Interviewer: We start from a 74-residue minibinder against the regulatory protein RecX from Acidobacteriota.

The target sequence, possibly a single domain, is: MFRSRKSTQPQADKPPATPQTAYEKTLARAFRLLAAKPRGVARLRERLLEKADEPIVEQVIARLLELGYLNDEQFAASFARSRLTFKPIGKTRLRQDLKRQQLDNTTVQQALENAYEEQSEESLLDRTIEKRLRLKGAPASREESKKLFDYLLRRGFAYDLVARKVRAVSRKPDFDEEPAE

The starting binder is: DDEDFMFPYEVGFYAVKAIKKGKSDKIIKYLARKLEAMLDDDDLDEDEKKFAKSMIKLLKNGDDEKAIELYEEQ

A model of the two together, with the target as the first chain:
């Protein structure tokens, strides 16, 4: 990340827009957007198209790729690491989040594989359950168990993992003893 | 002063850390402005938007205990 300061700010009359001027203005805006936060190619393109024509935007994107200021593999890896660090989620949700960044399937798959090598989905689920139980207490009824189950599924954890973990922390209903078989 | 944040819960983490360490209101309000910028980006899901809006209000008003509580409930 670098700080950008407009080095030319005279009050002189603004020249008419030319292709070169439009390119330079668009490139400067792209650097400001990247300095504000990391972005993938498709999302940066969307933001640039708000104020510049497609041919100019594609020239800027191509230049930033050439210079190494855009790299979807690096962006996806950083995005995934940050998600799991600050709000642990399961593979299903992280895949959706990465796809929402308009990354291609190969990039998404590689980022997913790398992200869960350091911290397995199961270990993240365990920590998520531990935190939830500290805040809400252990589920004491089938209704509370269902709420915990649905919460964990919405965070994208695998169904079979969630089912086993919720069962392990749930208490049997007071009114119901499982009959002997 | 320009920290790269990818999403609101990251900013929330640092805001709570700053509150607990007794950092100045200037730093806390800077983090609130970063959350505002994220809302303008329109890249947030519904839960992230709700968290960001609530946290911004609490940080700007100096409601430190409520800000900590909001973050810890995530």
């Amino acid at each position: 990340m670098f700080r950008s300061r407009k080095s030319t700010q005279p009050q002189a009359d603004k020249p008419p827009a030319t292709p070169q001027t439009a390119y330079e203005k668009t490139l400067a805006r792209a650097f400001r957007l990247l300095a504000a936060k990391p972005r993938g190619v498709a999302r940066l393109r969307e933001r640039l198209l708000e104020k510049a024509d497609e041919p100019i935007v594609e020239q800027v994107i191509a230049r930033l790729l050439e210079l190494g200021y855009l790299n979807d593999e690096q962006f996806a890896a950083s995005f995934a690491r940050s998600r799991l660090t600050f709000k642990p989620i399961g593979k299903t949700r992280l895949r959706q989040d990465l796809k929402r960044q308009q990354l291609d399937n190969t990039t998404v798959q590689q980022a997913l594989e790398n992200a869960y090598e350091e911290q397995s989905e199961e270990s993240l689920l365990d920590r998520t359950i531990e935190k939830r139980l500290r805040l809400k207490g252990a589920p004491a009824s089938r209704e509370e168990s269902k709420k915990l189950f649905d919460y964990l599924l919405r965070r994208g954890f695998a169904y079979d993992l969630v089912a086993r973990k919720v069962r392990a922390v749930s208490r049997k209903p007071d009114f119901d003893e499982e009959p002997a078989e | 002063d320009d920290e790269d944040f990818m999403f609101p819960y990251e900013v929330g983490f640092y805001a709570v850390k700053a509150i607990k360490k007794g950092k100045s209101d200037k730093i806390i309000k800077y983090l609130a402005r970063k959350l505002e910028a994220m809302l303008d980006d329109d890249d947030l899901d519904e839960d992230e938007k709700k968290f960001a809006k609530s946290m911004i209000k609490l940080l700007k008003n100096g409601d430190d205990e409520k800000a900590i509580e909001l973050y810890e409930e995530q």

How does it sit on the target?

Designer: Every structure and outcome here is computed, and none has been checked by experiment. In the binder's opening loop, D4 and M6 lie against target P38, with M6 also reaching S78 and F79. Binder F7, E10, F13 and Y14 gather around target F86. Further along, the binder's acidic loop pairs D41, D43 and D45 with target lysine and arginine side chains.

Interviewer: If we introduce D43N, should we expect the binder to improve?

Designer: No, expect a decline. Binder D43 forms salt bridges with target K37 and R43. Asparagine keeps the size but drops the charge, and the variant has no reliable pose. Losing that attraction is the likely cause. The starting design remains the incumbent, our best so far.

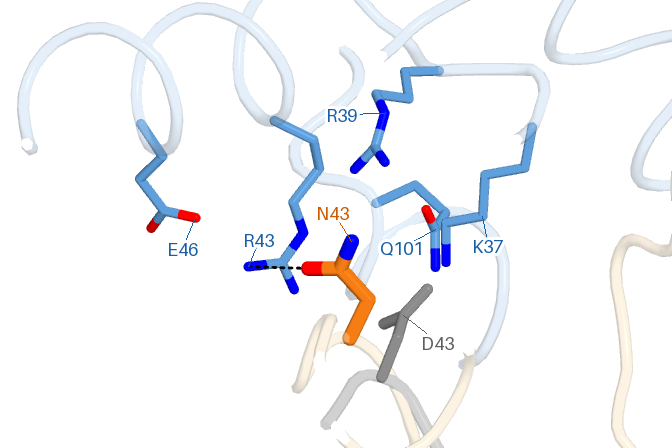
D43N is shown with the old side chain in gray, the new one in orange, and target residues including K37 and R43 in blue. In every panel, a dashed line is a polar contact in that particular model; the text follows the consensus of the predictions, so the two can differ.

Interviewer: If the binder carries D41E+D45E, does binding get stronger?

Designer: No, it is predicted to weaken. Binder D41 pairs with target K37, R39 and R47, and binder D45 with target R93. Glutamate preserves the charge, yet this variant cannot be placed with confidence. The extra methylene may push a carboxylate out of position, though I can't say at which site.

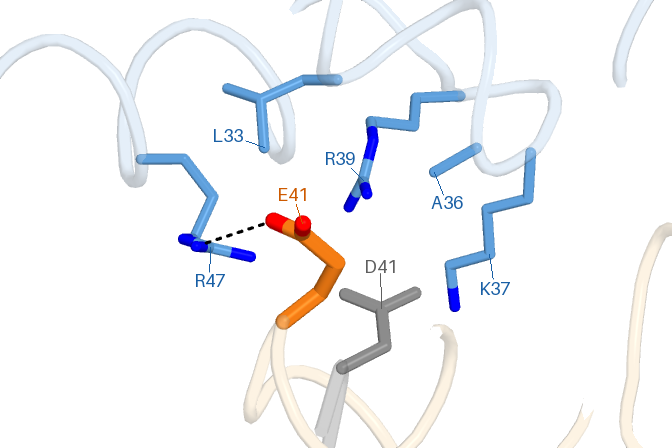
D41E is shown near target K37, R39 and R47.

Interviewer: Does F7D+E10A make the binder stick better?

Designer: Yes, predicted binding improves. In the opening loop, F7 rests against target S82, R83 and F86, whereas D7 makes a salt bridge with R83. In the binder's first helix, A10 gives up the glutamate's hydrogen bond to target S82 but still touches F86. Binder M6 also gains contact with target F75 and S82, and binder Y9 with target R83. An acid beside arginine and a small nonpolar group beside phenylalanine both make chemical sense, but their contributions can't be separated. This becomes the incumbent.

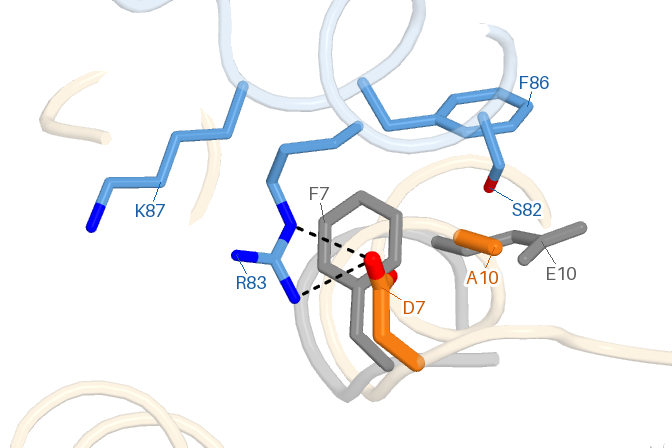
F7D+E10A is shown with target S82, R83, F86 and K87.

Interviewer: Is the M6Y variant a stronger or weaker binder than the incumbent?

Designer: Stronger, by prediction. The tyrosine covers the same target patch as the methionine: P38, F75, S78, F79 and S82. A rigid ring plausibly fits this proline and these aromatics better than a flexible chain does. Binder D7 also adds packing against target R83, and binder Q74 against target K87. M6Y is carried forward.

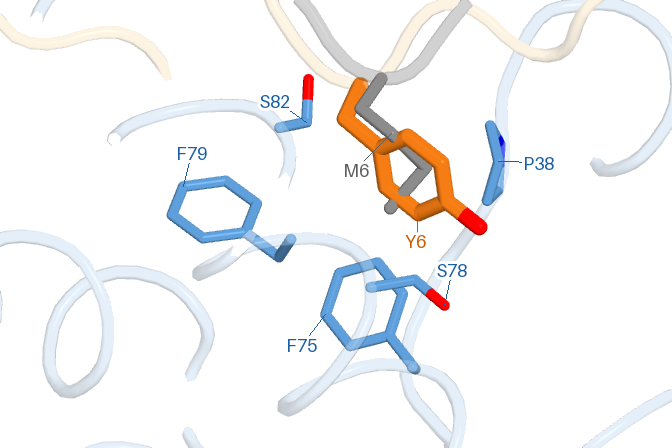
M6Y is shown among target P38, F75, S78, F79 and S82.

Interviewer: Should we expect an improvement from Y6W+A10L?

Designer: No, expect a large decline. Both substitutions add bulk where the binder already meets the target, Y6 at the patch around P38 and A10 at F86. No dependable pose emerges. Crowding is a reasonable guess, and either substitution could be responsible.

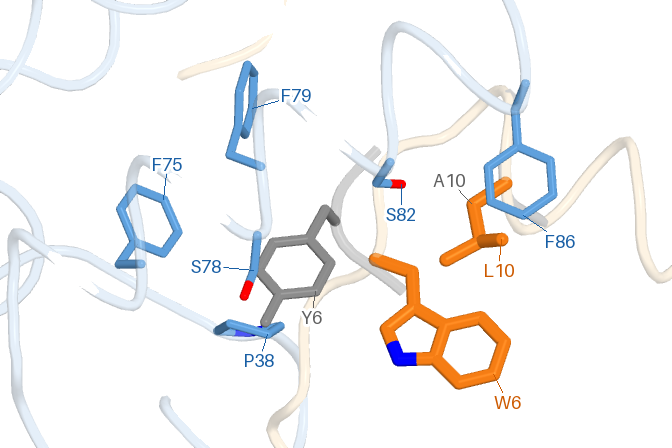
Y6W+A10L is laid onto the earlier design's pose, beside target P38, F75, F79 and F86.

Interviewer: With A10L+Y71D, would binding get stronger?

Designer: No, it is predicted to weaken greatly, again without a trustworthy pose. In the incumbent, Y71 in the fourth helix hydrogen bonds to the backbone of target F86, which a short aspartate probably cannot do. This variant and the previous one share A10L, hinting that leucine is too large beside F86, but neither isolates it.

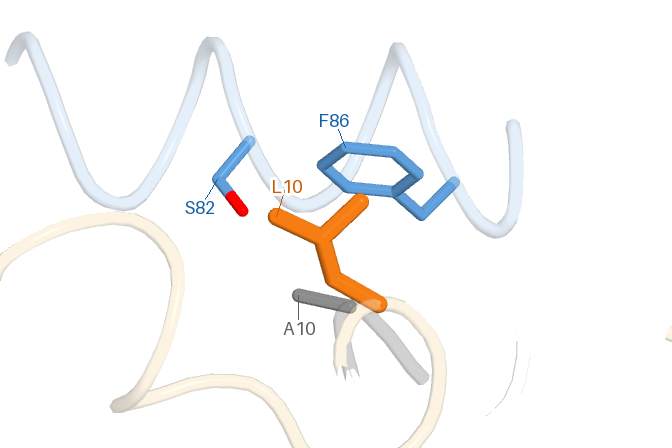
A10L is laid onto the earlier design's pose, next to target S82 and F86.

Interviewer: Does Y9E+K34W help the binder hold on?

Designer: No, modelled binding is far worse. Y9, in the binder's first helix, lies along target R83 and K87 and hydrogen bonds to K87, while E9 forms salt bridges with target K87 and R93. K34, in the binder's second helix, hydrogen bonds to the backbone of target A35 and A36, while W34 only grazes A36. The pose shifts, and binder D47 loses its salt bridge to target R93. The new charge pairs apparently don't repay what is lost.

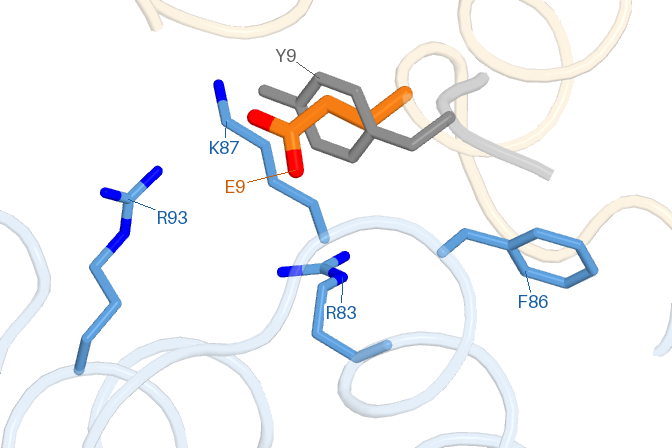
Y9E is shown with target R83, F86, K87 and R93.

Interviewer: Is D7E+L44Y stronger or weaker than the incumbent?

Designer: Much weaker in the prediction. Binder E7 still touches target R83 and hydrogen bonds to S82, but lacks the aspartate's salt bridge. In the acidic loop, position 44 trades a glancing contact with target R100 for one with K37. Binder D43 gains a salt bridge to target R43, but binder D41 loses those to target R39 and R47, and binder Y9 leaves target R83. The damage could come from either loop.

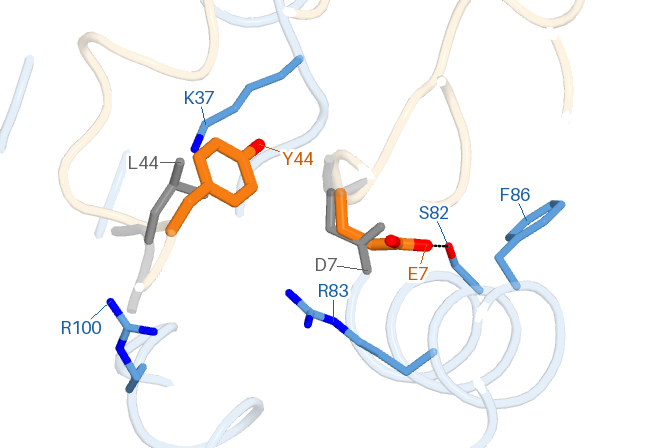
D7E+L44Y is shown with target K37, S82, R83 and R100.

Interviewer: If we introduce D4Q, should the binder improve?

Designer: Yes, improvement is expected. Both side chains rest on target P38 from the opening loop, so the contacts don't explain the gain. Perhaps a neutral amide is easier than a charge to shield from water against proline. D4Q joins the incumbent.

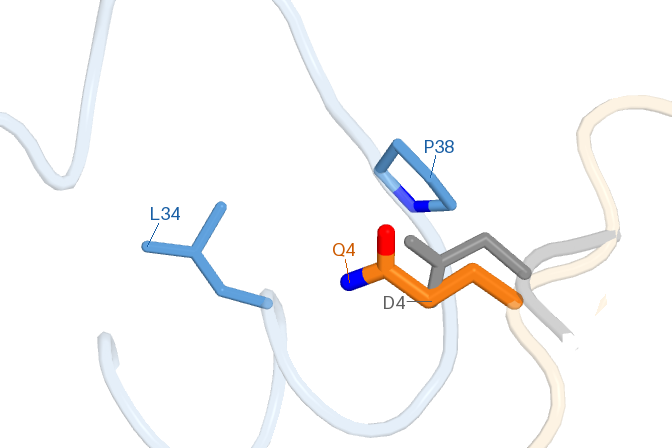
D4Q is shown beside target L34 and P38.

Interviewer: If the binder carries Y9Q, does binding strengthen?

Designer: No, it is expected to weaken. Binder Y9 now contacts target R83, F86 and K87. Glutamine still touches F86 and K87, but loses R83 and the hydrogen bond to K87. Although binder D7 gains a hydrogen bond to target S82, binder D45, D47 and Y71 lose their links to target R100, R93 and F86, respectively. I infer that the broad ring helps seat the wider interface.

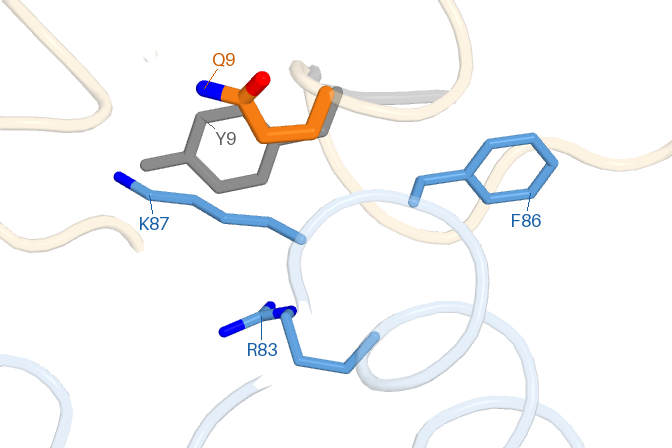
Y9Q is shown with target R83, F86 and K87.

Interviewer: Does M38H+D45S make it stick better?

Designer: No, predicted binding is much worse. M38, in the binder's second helix, leans on target K37, whereas H38 only brushes target A36. Binder S45 keeps contact with target R100, but loses both the salt bridge to R93 and the like-charge encounter with D97. The binder shifts, drawing its Q4 off target P38 and its Y6 off target F75 and S78. New contacts, from binder Y6 to target K37 and binder E73 to target K136, seem not to compensate.

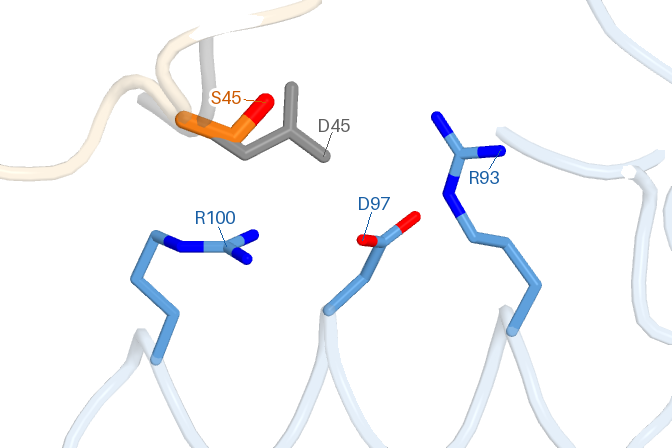
D45S is shown with target R93, D97 and R100.

Interviewer: Is M38E+D45Y a stronger or weaker binder than the incumbent?

Designer: Weaker, as modelled. Binder E38 might seem a natural partner for target K37, but it hardly touches the lysine that methionine lies against. Binder Y45 rests on target R93 and R100 without a salt bridge. Elsewhere, binder D7 exchanges its salt bridge to target R83 for a hydrogen bond to S82, and binder Y9 and D43 lose some packing. Gains such as binder D40 pairing with target R39 appear insufficient.

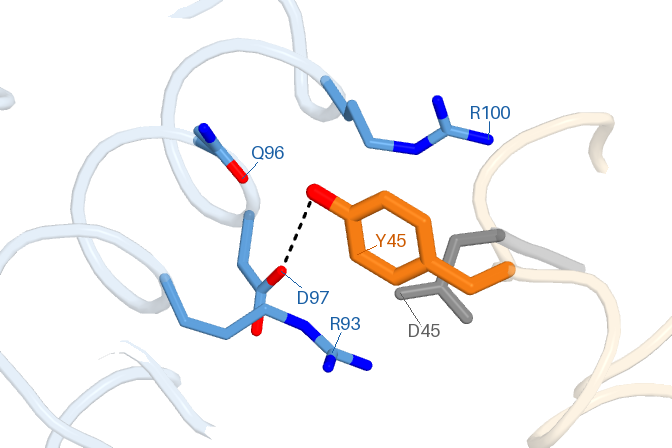
D45Y is shown with target R93, Q96, D97 and R100.

Interviewer: Should we expect L58Y to improve the binder?

Designer: No, expect no meaningful change. Position 58 is in the binder's third helix, and neither side chain keeps up any contact with the target, which fits the result. The incumbent stays.

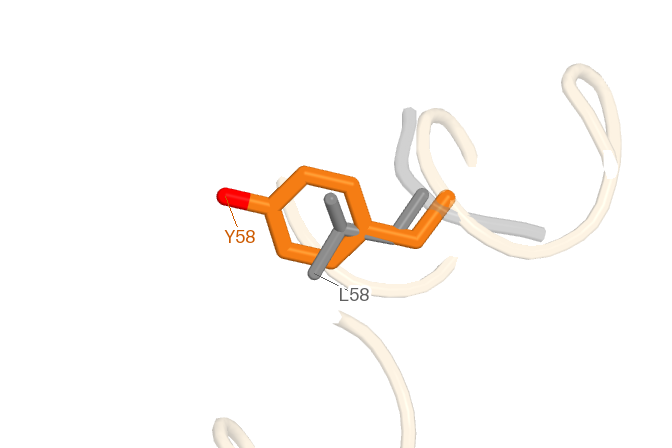
L58Y is shown with no target residue close enough to draw.

Interviewer: Would D43Q make binding stronger?

Designer: No, it is predicted to weaken sharply. The incumbent's D43 forms a salt bridge with target K37, nestles against target R43 and Q101, and makes a backbone hydrogen bond to Q101. With glutamine there is no convincing pose. Since asparagine also fares badly, the negative charge probably matters here.

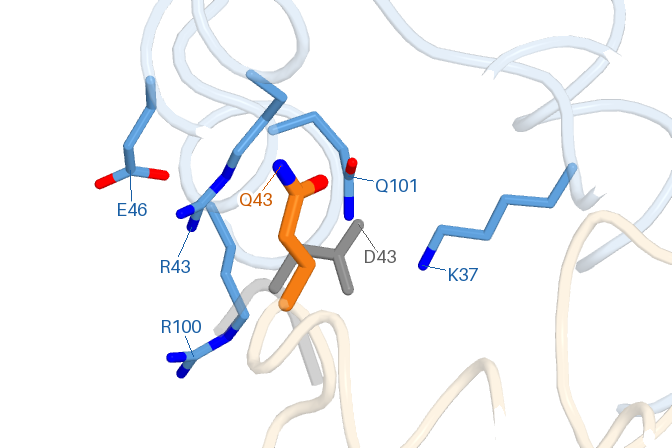
D43Q is laid onto the earlier design's pose, near target K37, R43 and Q101.

Interviewer: Does D45S alone make the binder stick better?

Designer: No, predicted binding stays roughly where it is, so the incumbent stands. Serine only skims target R93 and R100. Losing the R93 salt bridge may be offset by relief from target D97, although binder E48 now comes near that acid. This suggests that the large decline with M38H+D45S comes from M38H, alone or in combination.

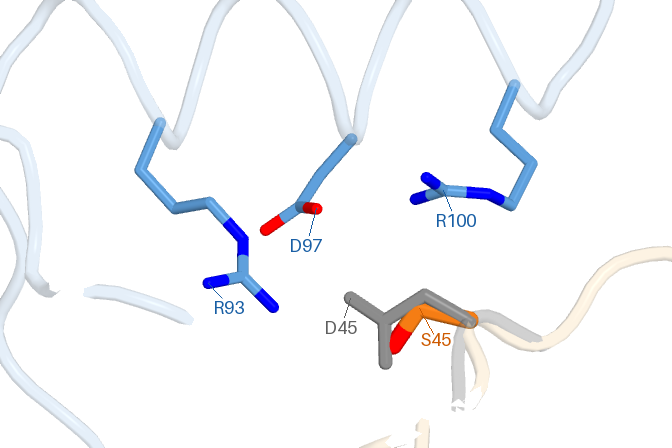
D45S is shown beside target R93, D97 and R100.

Interviewer: Which design comes out best overall?

Designer: The one carrying D4Q+M6Y+F7D+E10A. It is predicted to bind far better than the start, and its interface is modelled with confidence.

Its sequence is: DDEQFYDPYAVGFYAVKAIKKGKSDKIIKYLARKLEAMLDDDDLDEDEKKFAKSMIKLLKNGDDEKAIELYEEQ

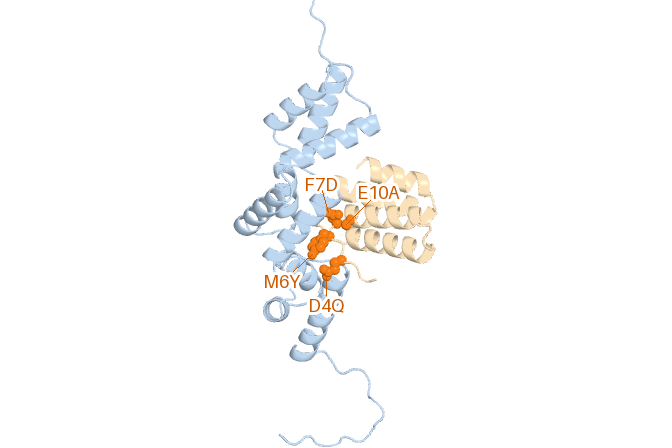
The final complex is shown with the target in pale blue, the binder in pale orange, and the side chains of D4Q+M6Y+F7D+E10A as orange spheres.

Interviewer: What does this target want from a binder?

Designer: The predictions favor snug packing alongside well-placed acids. Around target P38, F75 and F79, they prefer glutamine at binder position 4 and tyrosine at 6. Around target R83, F86 and K87, they favor tyrosine at binder position 9 and the combination of aspartate at 7 with alanine at 10. Binder F13, Y14 and Y71 complete the contacts with target F86.

For the basic patch around target K37, they favor keeping the binder's short acids D41 and D43, with the clearest evidence at 43, and probably M38. Binder K34 supplies a hydrogen bond to the target backbone, and binder D47 and E48 pair with target arginines. Binder position 45 tolerates serine, and 58 tolerates tyrosine.

The predictions argue against neutral amides at binder position 43 and against removing the ring at 9. Less certainly, since these substitutions come in pairs, they discourage extra bulk at 6 and 10 and lengthening the interface aspartates to glutamate.